Engineer: This site mixes greasy side chains with charges of both signs. How does an antibody cover the former without stranding the latter? The target is a DUF2642 domain-containing protein from Paenibacillus: MSCKTQESLHDRAQRLLNQEALIVLGDDRELEGVILFMSSSCLVLRVCSDEVHLRVKIPFCKIREIFPGGGE

The starting Fv, with heavy chain (HC) and light chain (LC) each numbered sequentially, is: VH: DVQLVESGGGLVQPGGSRKLSCAASGFTFSSKYFHWVRQAPEKGLEWVAYINDDGSEKYYADTVKGRFTISRDNPKNTLFLQMTSLRSEDTAMYYCARSVSGKSGRFSTMYVWGAGTTVTVSS VL: DIQLTQSPASLAVSLGQRVTISCRASESVKKKNTNHLQWYQQKPGQPPKLLIYAADFLESGVPARFSGSGSGTDFSLNIHPVEEDDIAMYFCQQEKKFPLTFGGGTKLEIK

The two are predicted to dock like this:
């Protein structure tokens, strides 16, 4: 397995369930949306783009940082 | 490894000019937002300037507005601070810092810092 | 401009004790559900290092003996138990609006 999970990221995601978050991926891409739910290995983020709501499943091992959303 | 390295500091006379550089490596420079933060000897931290990813948005502290210009060269992964009309109170360690992009929510959380470069403004 | 007032300006404590550092903002730094306040540690001769973001989120790699609390205008950084490695300056910083501002800093020493 080349995929590793930081335990602090899982705790941060838990604290931000059903709230806006900014997800920074290991390849430096950034995704903004609402964390809809999570498992031990992944989270699902609802991303709004051009008034379309997409659900994106993101493995924790692909996440470098999780920040709370900035507000509006 | 994510790294920021400042250069271009040194001794300069009042009224003089100096251009600082911040060379970045280990990440996609062109999609990140940057700050300059300074610290006078034995003093606290003072935010100086901000630039977004394409340089279309810039903000300055009132203490440097009109004298300092932040800029970036994305193909060269380099951030700059052009300083003019330097005064003794500009003497400080200057840090560059990377923050998250914050396009829909504003984050200026500075989680990657360089080691700094010293500018000394003295006669 | 949002002014941040830290207290105390300095303190000395014994190893193993609890430290609480206060940061008060001149206006709320909260936007919706997010407090736009960070804490940084700066050891002598080093750049600042992020400890806490959004008031109470612990940065990766920071020991669990650090914690943040507070909301709106009143915030605290807590260190327990204090260790030798914690000798540093501590700064709060707000990102709610430009210009970005830092608190005046708190110097922590060990007796």
């Amino acid at each position: 397995m080349s995929c590793k999970t930081q335990e602090s990221l899982h705790d941060r995601a838990q604290r931000l369930l059903n709230q806006e978050a900014l997800i920074v991926l290991g390849d430096d891409r950034e995704l903004e949306g609402v964390i809809l739910f999570m498992s031990s290995s992944c989270l699902v983020l609802r991303v709004c783009s051009d008034e379309v709501h997409l659900r994106v499943k993101i493995p924790f091992c692909k996440i470098r940082e999780i920040f709370p959303g900035g507000g509006e | 490894d994510v790294q920021l390295v400042e250069s271009g500091g040194g001794l300069v006379q009042p009224g003089g000019s100096r251009k600082l550089s911040c060379a970045a490596s280990g990440f996609t420079f062109s999609s990140k937002y940057f700050h300059w933060v300074r610290q006078a000897p034995e003093k606290g931290l003072e935010w100086v300037a901000y630039i977004n990813d394409d340089g279309s948005e810039k903000y300055y502290a009132d203490t440097v507005k009109g004298r300092f210009t932040i800029s970036r060269d994305n193909p060269k992964n380099t951030l700059f601070l052009q300083m003019t009309s330097l005064r003794s109170e500009d003497t400080a360690m200057y840090y560059c810092a990377r923050s998250v992009s914050g396009k829909s929510g504003r984050f200026s959380t500075m989680y990657v810092w360089g080691a700094g470069t010293t500018v000394t403004v003295s006669s | 401009d949002i002014q941040l007032t830290q207290s105390p300006a300095s303190l000395a404590v014994s190893l193993g004790q609890r430290v609480t550092i206060s940061c008060r903002a001149s206006e709320s730094v909260k936007k919706k559900n997010t407090n736009h306040l960070q804490w940084y540690q700066q050891k002598p001769g080093q750049p600042p290092k992020l400890l806490i973001y959004a008031a109470d989120f612990l940065e990766s790699g920071v020991p669990a003996r650090f914690s943040g609390s507070g909301s709106g205008t009143d915030f605290s950084l807590n260190i327990h138990p204090v260790e030798e490695d914690d000798i540093a300056m501590y700064f709060c910083q707000q990102e709610k609006k430009f210009p970005l501002t830092f608190g005046g800093g708190t110097k922590l020493e060990i007796k």

Analyst: Every structure and binding effect here is a prediction from modelled interfaces, not a measurement. Each design is compared with the parent, the best so far.

Engineer: Would a design with HC Ser101Gly, LC Tyr53Ile and LC Phe57Arg outcompete the parent?

Analyst: No, it is predicted to lose. In the parent, Ser101 hydrogen-bonds to target Glu30, Tyr53 to target Arg12 and the Ile66 backbone, and Phe57 lies against target Arg12, Arg15, Leu16 and Pro68. Removing two hydroxyls and putting a cation beside arginines could both hurt, but the design has no reliable placement.

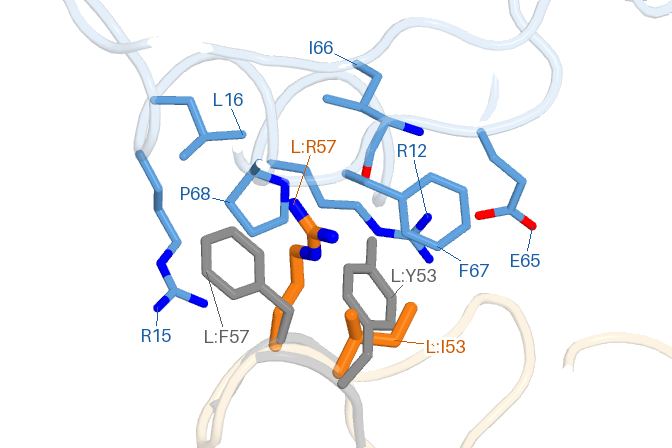
LC Phe57Arg and Tyr53Ile, overlaid on the parent's pose near target Arg12, Arg15 and Phe67, with old side chains gray, new ones orange and target residues blue. These views use one predicted model apiece and draw its polar contacts as dashes; the text counts only contacts that most of the models share.

Engineer: If LC Lys31Tyr, Glu59Ser and Ser60Pro were the only differences, would binding stay the same?

Analyst: No, it is expected to decrease. Lys31 rests on target Gly71 and Glu72, Glu59 sits near the like-charged target Glu65, and Ser60 only grazes the surface. Any relief of repulsion apparently falls short, though the new contacts are unresolved.

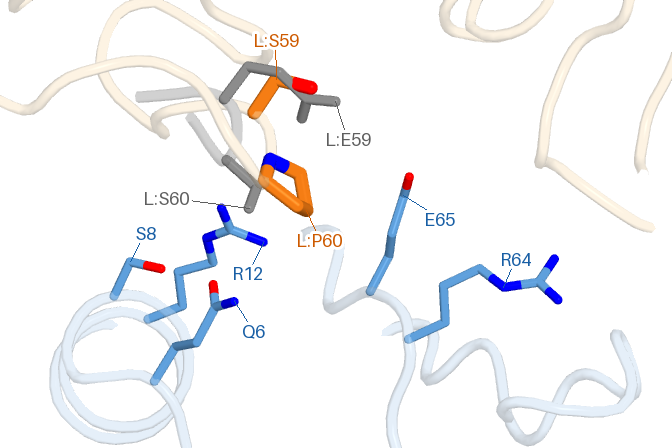
LC Ser60Pro and Glu59Ser with target Arg12, Arg64 and Glu65.

Engineer: Are HC Gly102Asp and Arg106Glu favourable or unfavourable?

Analyst: Unfavourable, by prediction. Gly102 has no stable contact and Arg106 just brushes target Gly70. The added acids might be repelled by target Glu32, but no dependable pose confirms that.

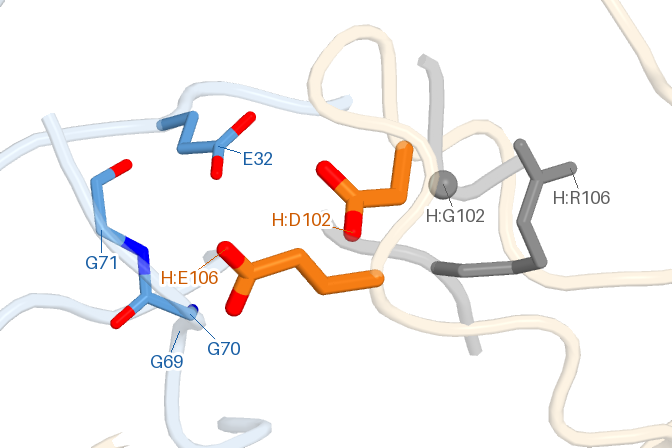
HC Arg106Glu and Gly102Asp with target Glu32 and Gly69 to Gly71.

Engineer: Is the design with LC Lys31Tyr and Leu58Glu a poorer binder?

Analyst: Yes, a poorer one in the model. Lys31 is the cation by the target's acidic end. Leu58 bonds to target Arg12 through its backbone, which glutamate could also do. With the pose uncertain, the cause stays open.

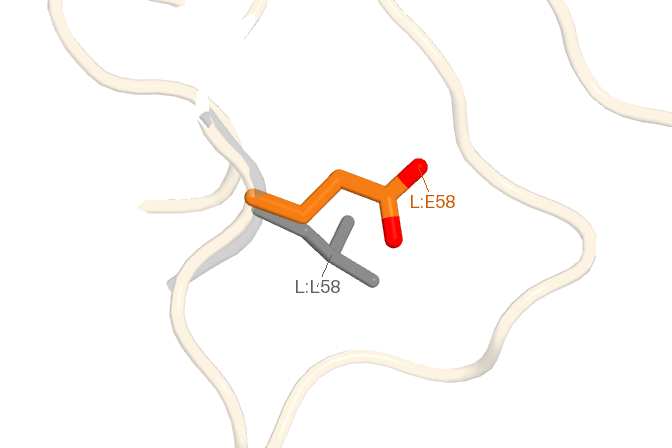
LC Leu58Glu overlaid on the parent's pose, with no target residue close enough to draw.

Engineer: Would HC Lys32Arg with LC Lys31Tyr and His36Leu beat the parent?

Analyst: No, it would plausibly lose. Arginine could preserve the HC Lys32 salt bridge to target Asp28, but leucine cannot replace the His36 hydrogen bond to the target Gly70 backbone. The model settles on no clear arrangement.

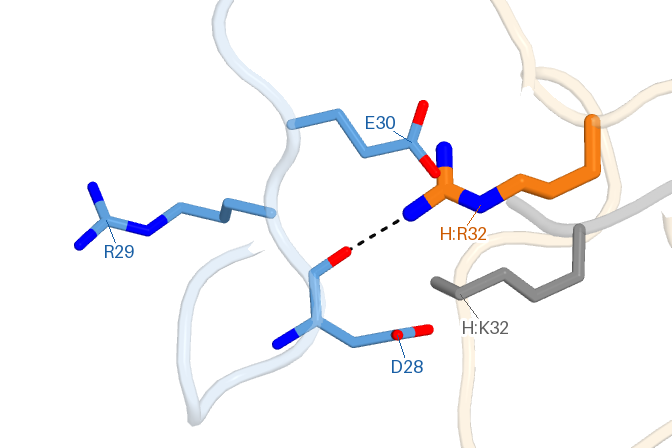
HC Lys32Arg with target Asp28, Arg29 and Glu30.

Engineer: With HC Lys32Tyr, LC Lys31Tyr and LC Phe57Tyr, does binding hold steady?

Analyst: No, predicted binding falls. Position 57 stays aromatic, but two cations beside target Asp28 and Glu72 disappear. Lost attraction is a possible reason, although the new contacts cannot be trusted.

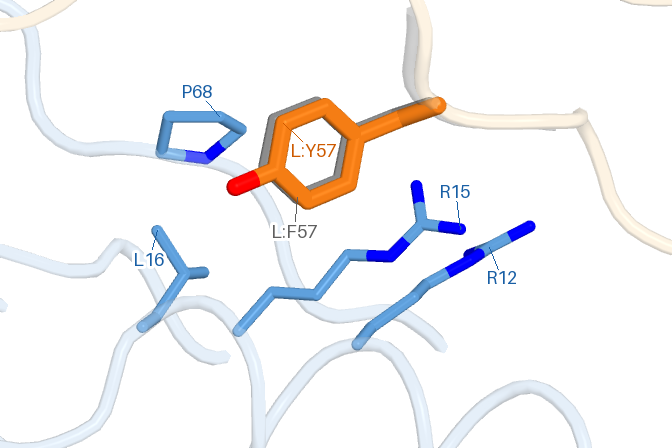
LC Phe57Tyr with target Arg12, Arg15, Leu16 and Pro68.

Engineer: How do HC Phe107Val and LC Ala54Gln rate for binding?

Analyst: They look unfavourable. Phe107 covers target Phe67 and Pro68, and Ala54 also meets Pro68. Valine may be too short and glutamine too bulky, though this design too lacks a credible pose. The starting Fv remains the parent.

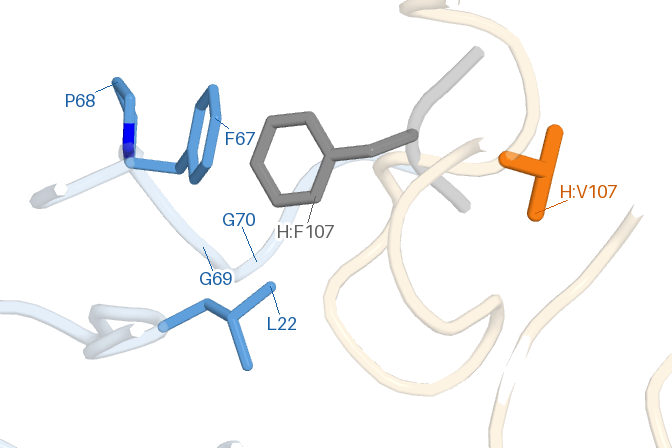
HC Phe107Val with target Leu22, Phe67 and Pro68.

Engineer: Do HC Gly102Phe and LC Glu59Arg make a poorer binder?

Analyst: No, a far better one by prediction. Where glycine held nothing, Phe102 lies across target Ala21, Leu22, Glu32, Phe67, Pro68 and Gly69, presumably burying nonpolar surface. Arg59 hardly reaches target Glu65, but the like-charge pairing is gone. HC Tyr111 gains a hydrogen bond to Glu65 and HC Arg98 a salt bridge to target Glu30, while HC Lys32 and Ser101 lose their salt bridge and hydrogen bond, respectively. The swaps share the credit, and this becomes the parent.

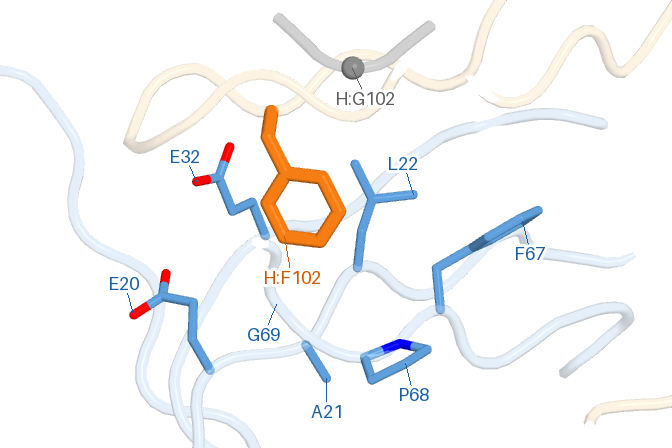
HC Gly102Phe with target Ala21, Leu22, Glu32, Phe67 and Pro68.

Engineer: Would HC Ser99Asp with LC Asp56Asn outcompete that parent?

Analyst: No, it is predicted to lose badly. The Asp56 salt bridge to target Arg15 becomes a neutral hydrogen bond, probably a weaker hold. Ser99 skims target Glu30, whereas Asp99 finds no lasting partner. HC Tyr111 also loses its bond to target Glu65.

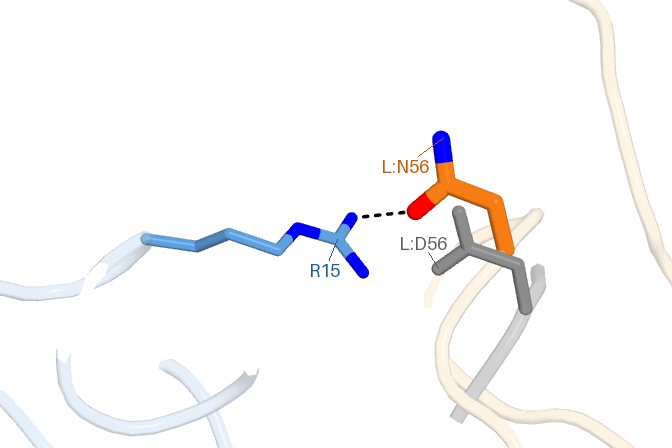
LC Asp56Asn with target Arg15.

Engineer: If only HC Lys32Arg, LC Thr34Val and LC Phe57Tyr differ, is binding unchanged?

Analyst: No, it is expected to increase. HC Lys32 merely leans on target Glu30, while Arg32, with its broad guanidinium, forms salt bridges to both Asp28 and Glu30, though HC Arg98 loses its own to Glu30. Val34 trades a hydrogen bond to the target Gly69 backbone for contact with Gly70, keeping Pro68. Tyr57 retains target Arg12, Arg15 and Pro68 but leaves Leu16. All three enter the new parent. Two appeared earlier in losing designs, so context evidently matters.

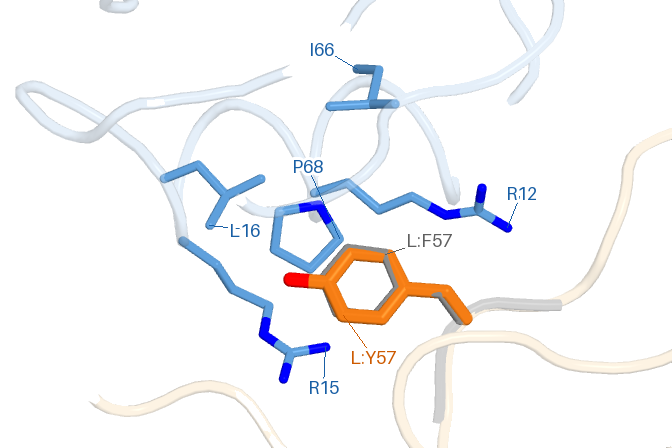
LC Phe57Tyr with target Arg12, Arg15, Leu16 and Pro68.

Engineer: Are HC Ser31Asp and LC Phe98Tyr favourable or unfavourable?

Analyst: Neither; they look neutral. Both positions lack steady target contact before and after, which probably explains it. The parent stays.

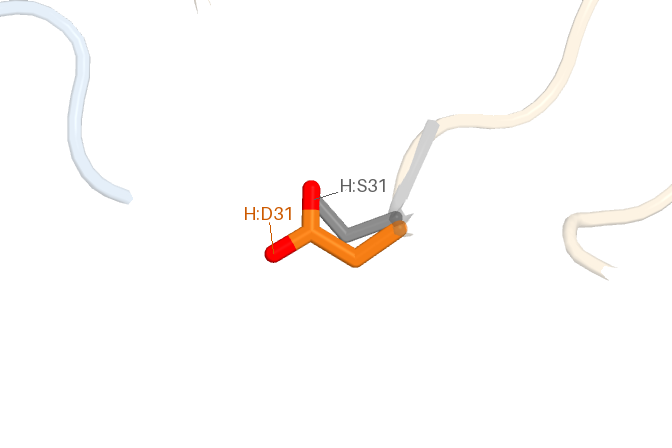
HC Ser31Asp, with no target residue near enough to draw.

Engineer: Is the design with HC Tyr111Arg and LC Leu58Phe a poorer binder?

Analyst: Yes, far poorer in the model. Tyr111 hydrogen-bonds to target Arg64 and Glu65 and rests on Phe67. Arg111 keeps Phe67 and gains a salt bridge to target Asp28, but drops those hydrogen bonds and puts positive charge beside Arg64. Phe58 keeps its backbone bond and adds contact with target Gln6. The gains apparently do not cover the losses.

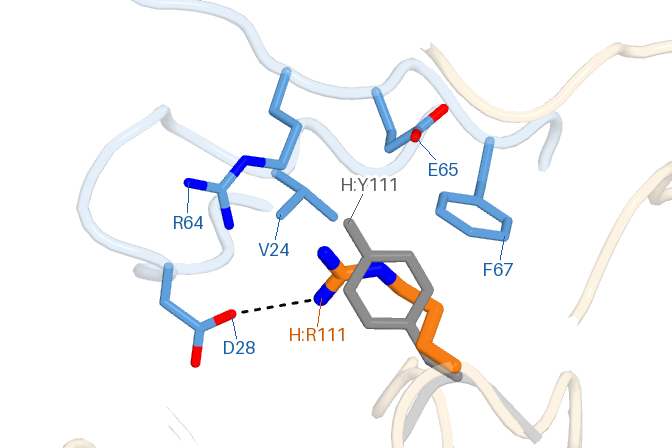
HC Tyr111Arg with target Asp28, Arg64, Glu65 and Phe67.

Engineer: Would HC Thr109Pro with LC Lys31Tyr and Tyr57Trp beat the parent?

Analyst: No, it would plausibly lose by a wide margin. Pro109 still meets target Phe67, but may distort its loop. Position 31 shifts from target Glu72 to Gly71, and Trp57 exchanges target Pro68 for Leu16. HC Tyr111 loses its bond to target Arg64, and LC Lys32 and Val34 leave target Gly70, suggesting a poorer overall fit.

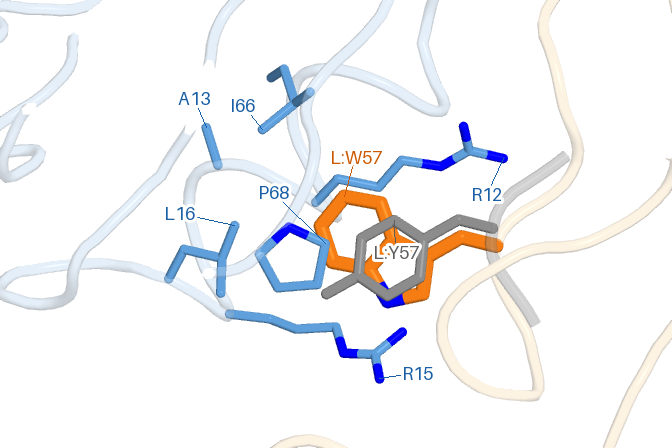
LC Tyr57Trp with target Arg12, Arg15, Leu16 and Pro68.

Engineer: With HC Phe102Ser, LC Tyr57Phe and LC Arg59Glu, does binding stay level?

Analyst: No, predicted binding drops sharply. Ser102 offers a hydrogen bond to target Glu32 in place of the ring's broad coverage. Glu59 again faces target Glu65, and HC Tyr111 loses its bonds to Arg64 and Glu65. Phe57 regains target Leu16. This fits the earlier gain at 102 and 59 without separating them.

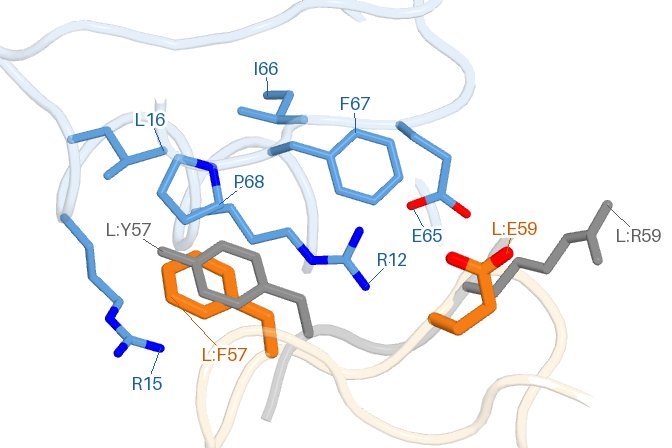
LC Tyr57Phe and Arg59Glu with target Arg12, Arg15, Leu16 and Glu65.

Engineer: What is the verdict on HC Phe107Ser with LC Tyr53Phe and Asp56Ser?

Analyst: Strongly unfavourable, by prediction. Ser107 lets go of target Phe67, and Ser56 of target Arg15. Phe53 keeps the ring's packing but lacks the hydrogen bonds to target Arg12, Glu65 and the Ile66 backbone. New bonds to target backbone elsewhere seem not to compensate.

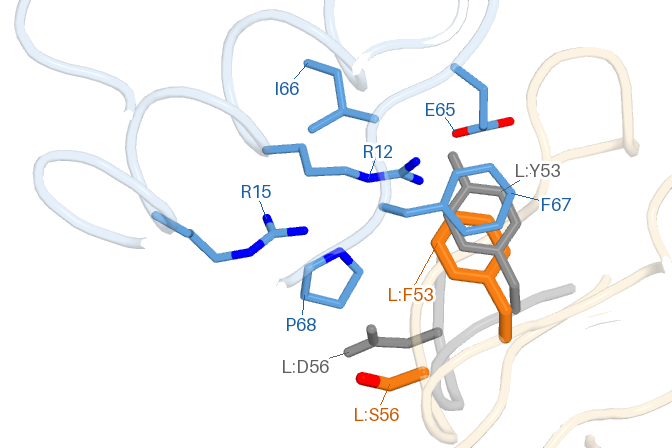
LC Tyr53Phe and Asp56Ser with target Arg12, Arg15, Glu65 and Ile66.

Engineer: Do HC Phe102Leu, LC Lys32Leu and LC Tyr57Ile make a poorer binder?

Analyst: Yes, a much poorer one is expected. Leu102 keeps target Leu22, Glu32 and Gly69 but misses Ala21, Phe67 and Pro68. Ile57 loses target Arg15, and LC Leu32 offers target Glu72 no countercharge. Greasiness alone seems a poor substitute for a ring's reach.

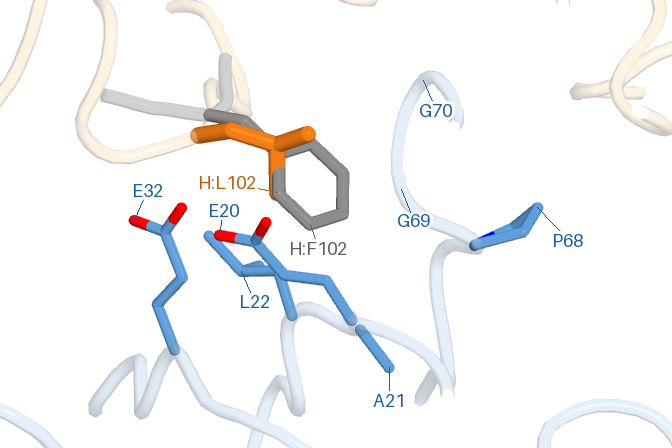
HC Phe102Leu with target Ala21, Leu22, Glu32 and Pro68.

Engineer: Which design is best overall?

Analyst: The one carrying HC Lys32Arg and Gly102Phe with LC Thr34Val, Phe57Tyr and Glu59Arg. It is predicted to bind far better than the start, with a confidently modelled interface: VH: DVQLVESGGGLVQPGGSRKLSCAASGFTFSSRYFHWVRQAPEKGLEWVAYINDDGSEKYYADTVKGRFTISRDNPKNTLFLQMTSLRSEDTAMYYCARSVSFKSGRFSTMYVWGAGTTVTVSS VL: DIQLTQSPASLAVSLGQRVTISCRASESVKKKNVNHLQWYQQKPGQPPKLLIYAADYLRSGVPARFSGSGSGTDFSLNIHPVEEDDIAMYFCQQEKKFPLTFGGGTKLEIK

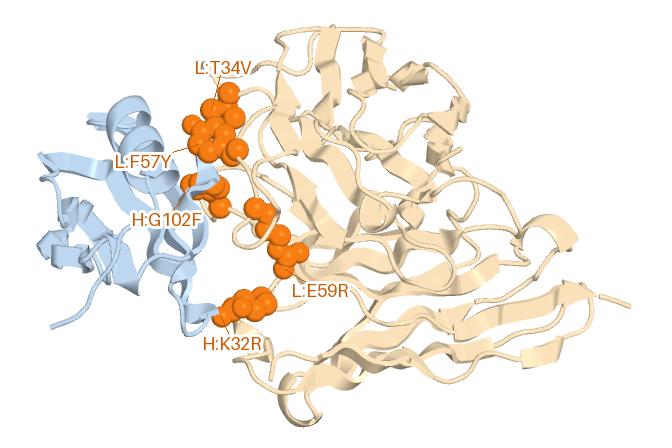
The final complex, target pale blue and binder pale orange, with side chains that differ from the start as orange spheres.

Engineer: What does this target want from a binder?

Analyst: The predictions favor aromatic cover around target Leu22, Phe67 and Pro68, supplied by HC Phe102 and Phe107. They favor tyrosines where packing meets polar groups: HC Tyr111 at target Arg64 and Glu65, LC Tyr53 at Arg12 and Glu65, and LC Tyr57 against Arg12, Arg15 and Pro68. Around the rim they favor opposite charges, with HC Arg32 at target Asp28 and Glu30, LC Asp56 at Arg15, and LC Lys31 and Lys32 near Glu72.

They argue against shrinking those rings, an acid at LC 59 and a cation at HC 111. Every design with LC Lys31Tyr also fares worse. Since the swaps always come in groups, each single preference remains an inference.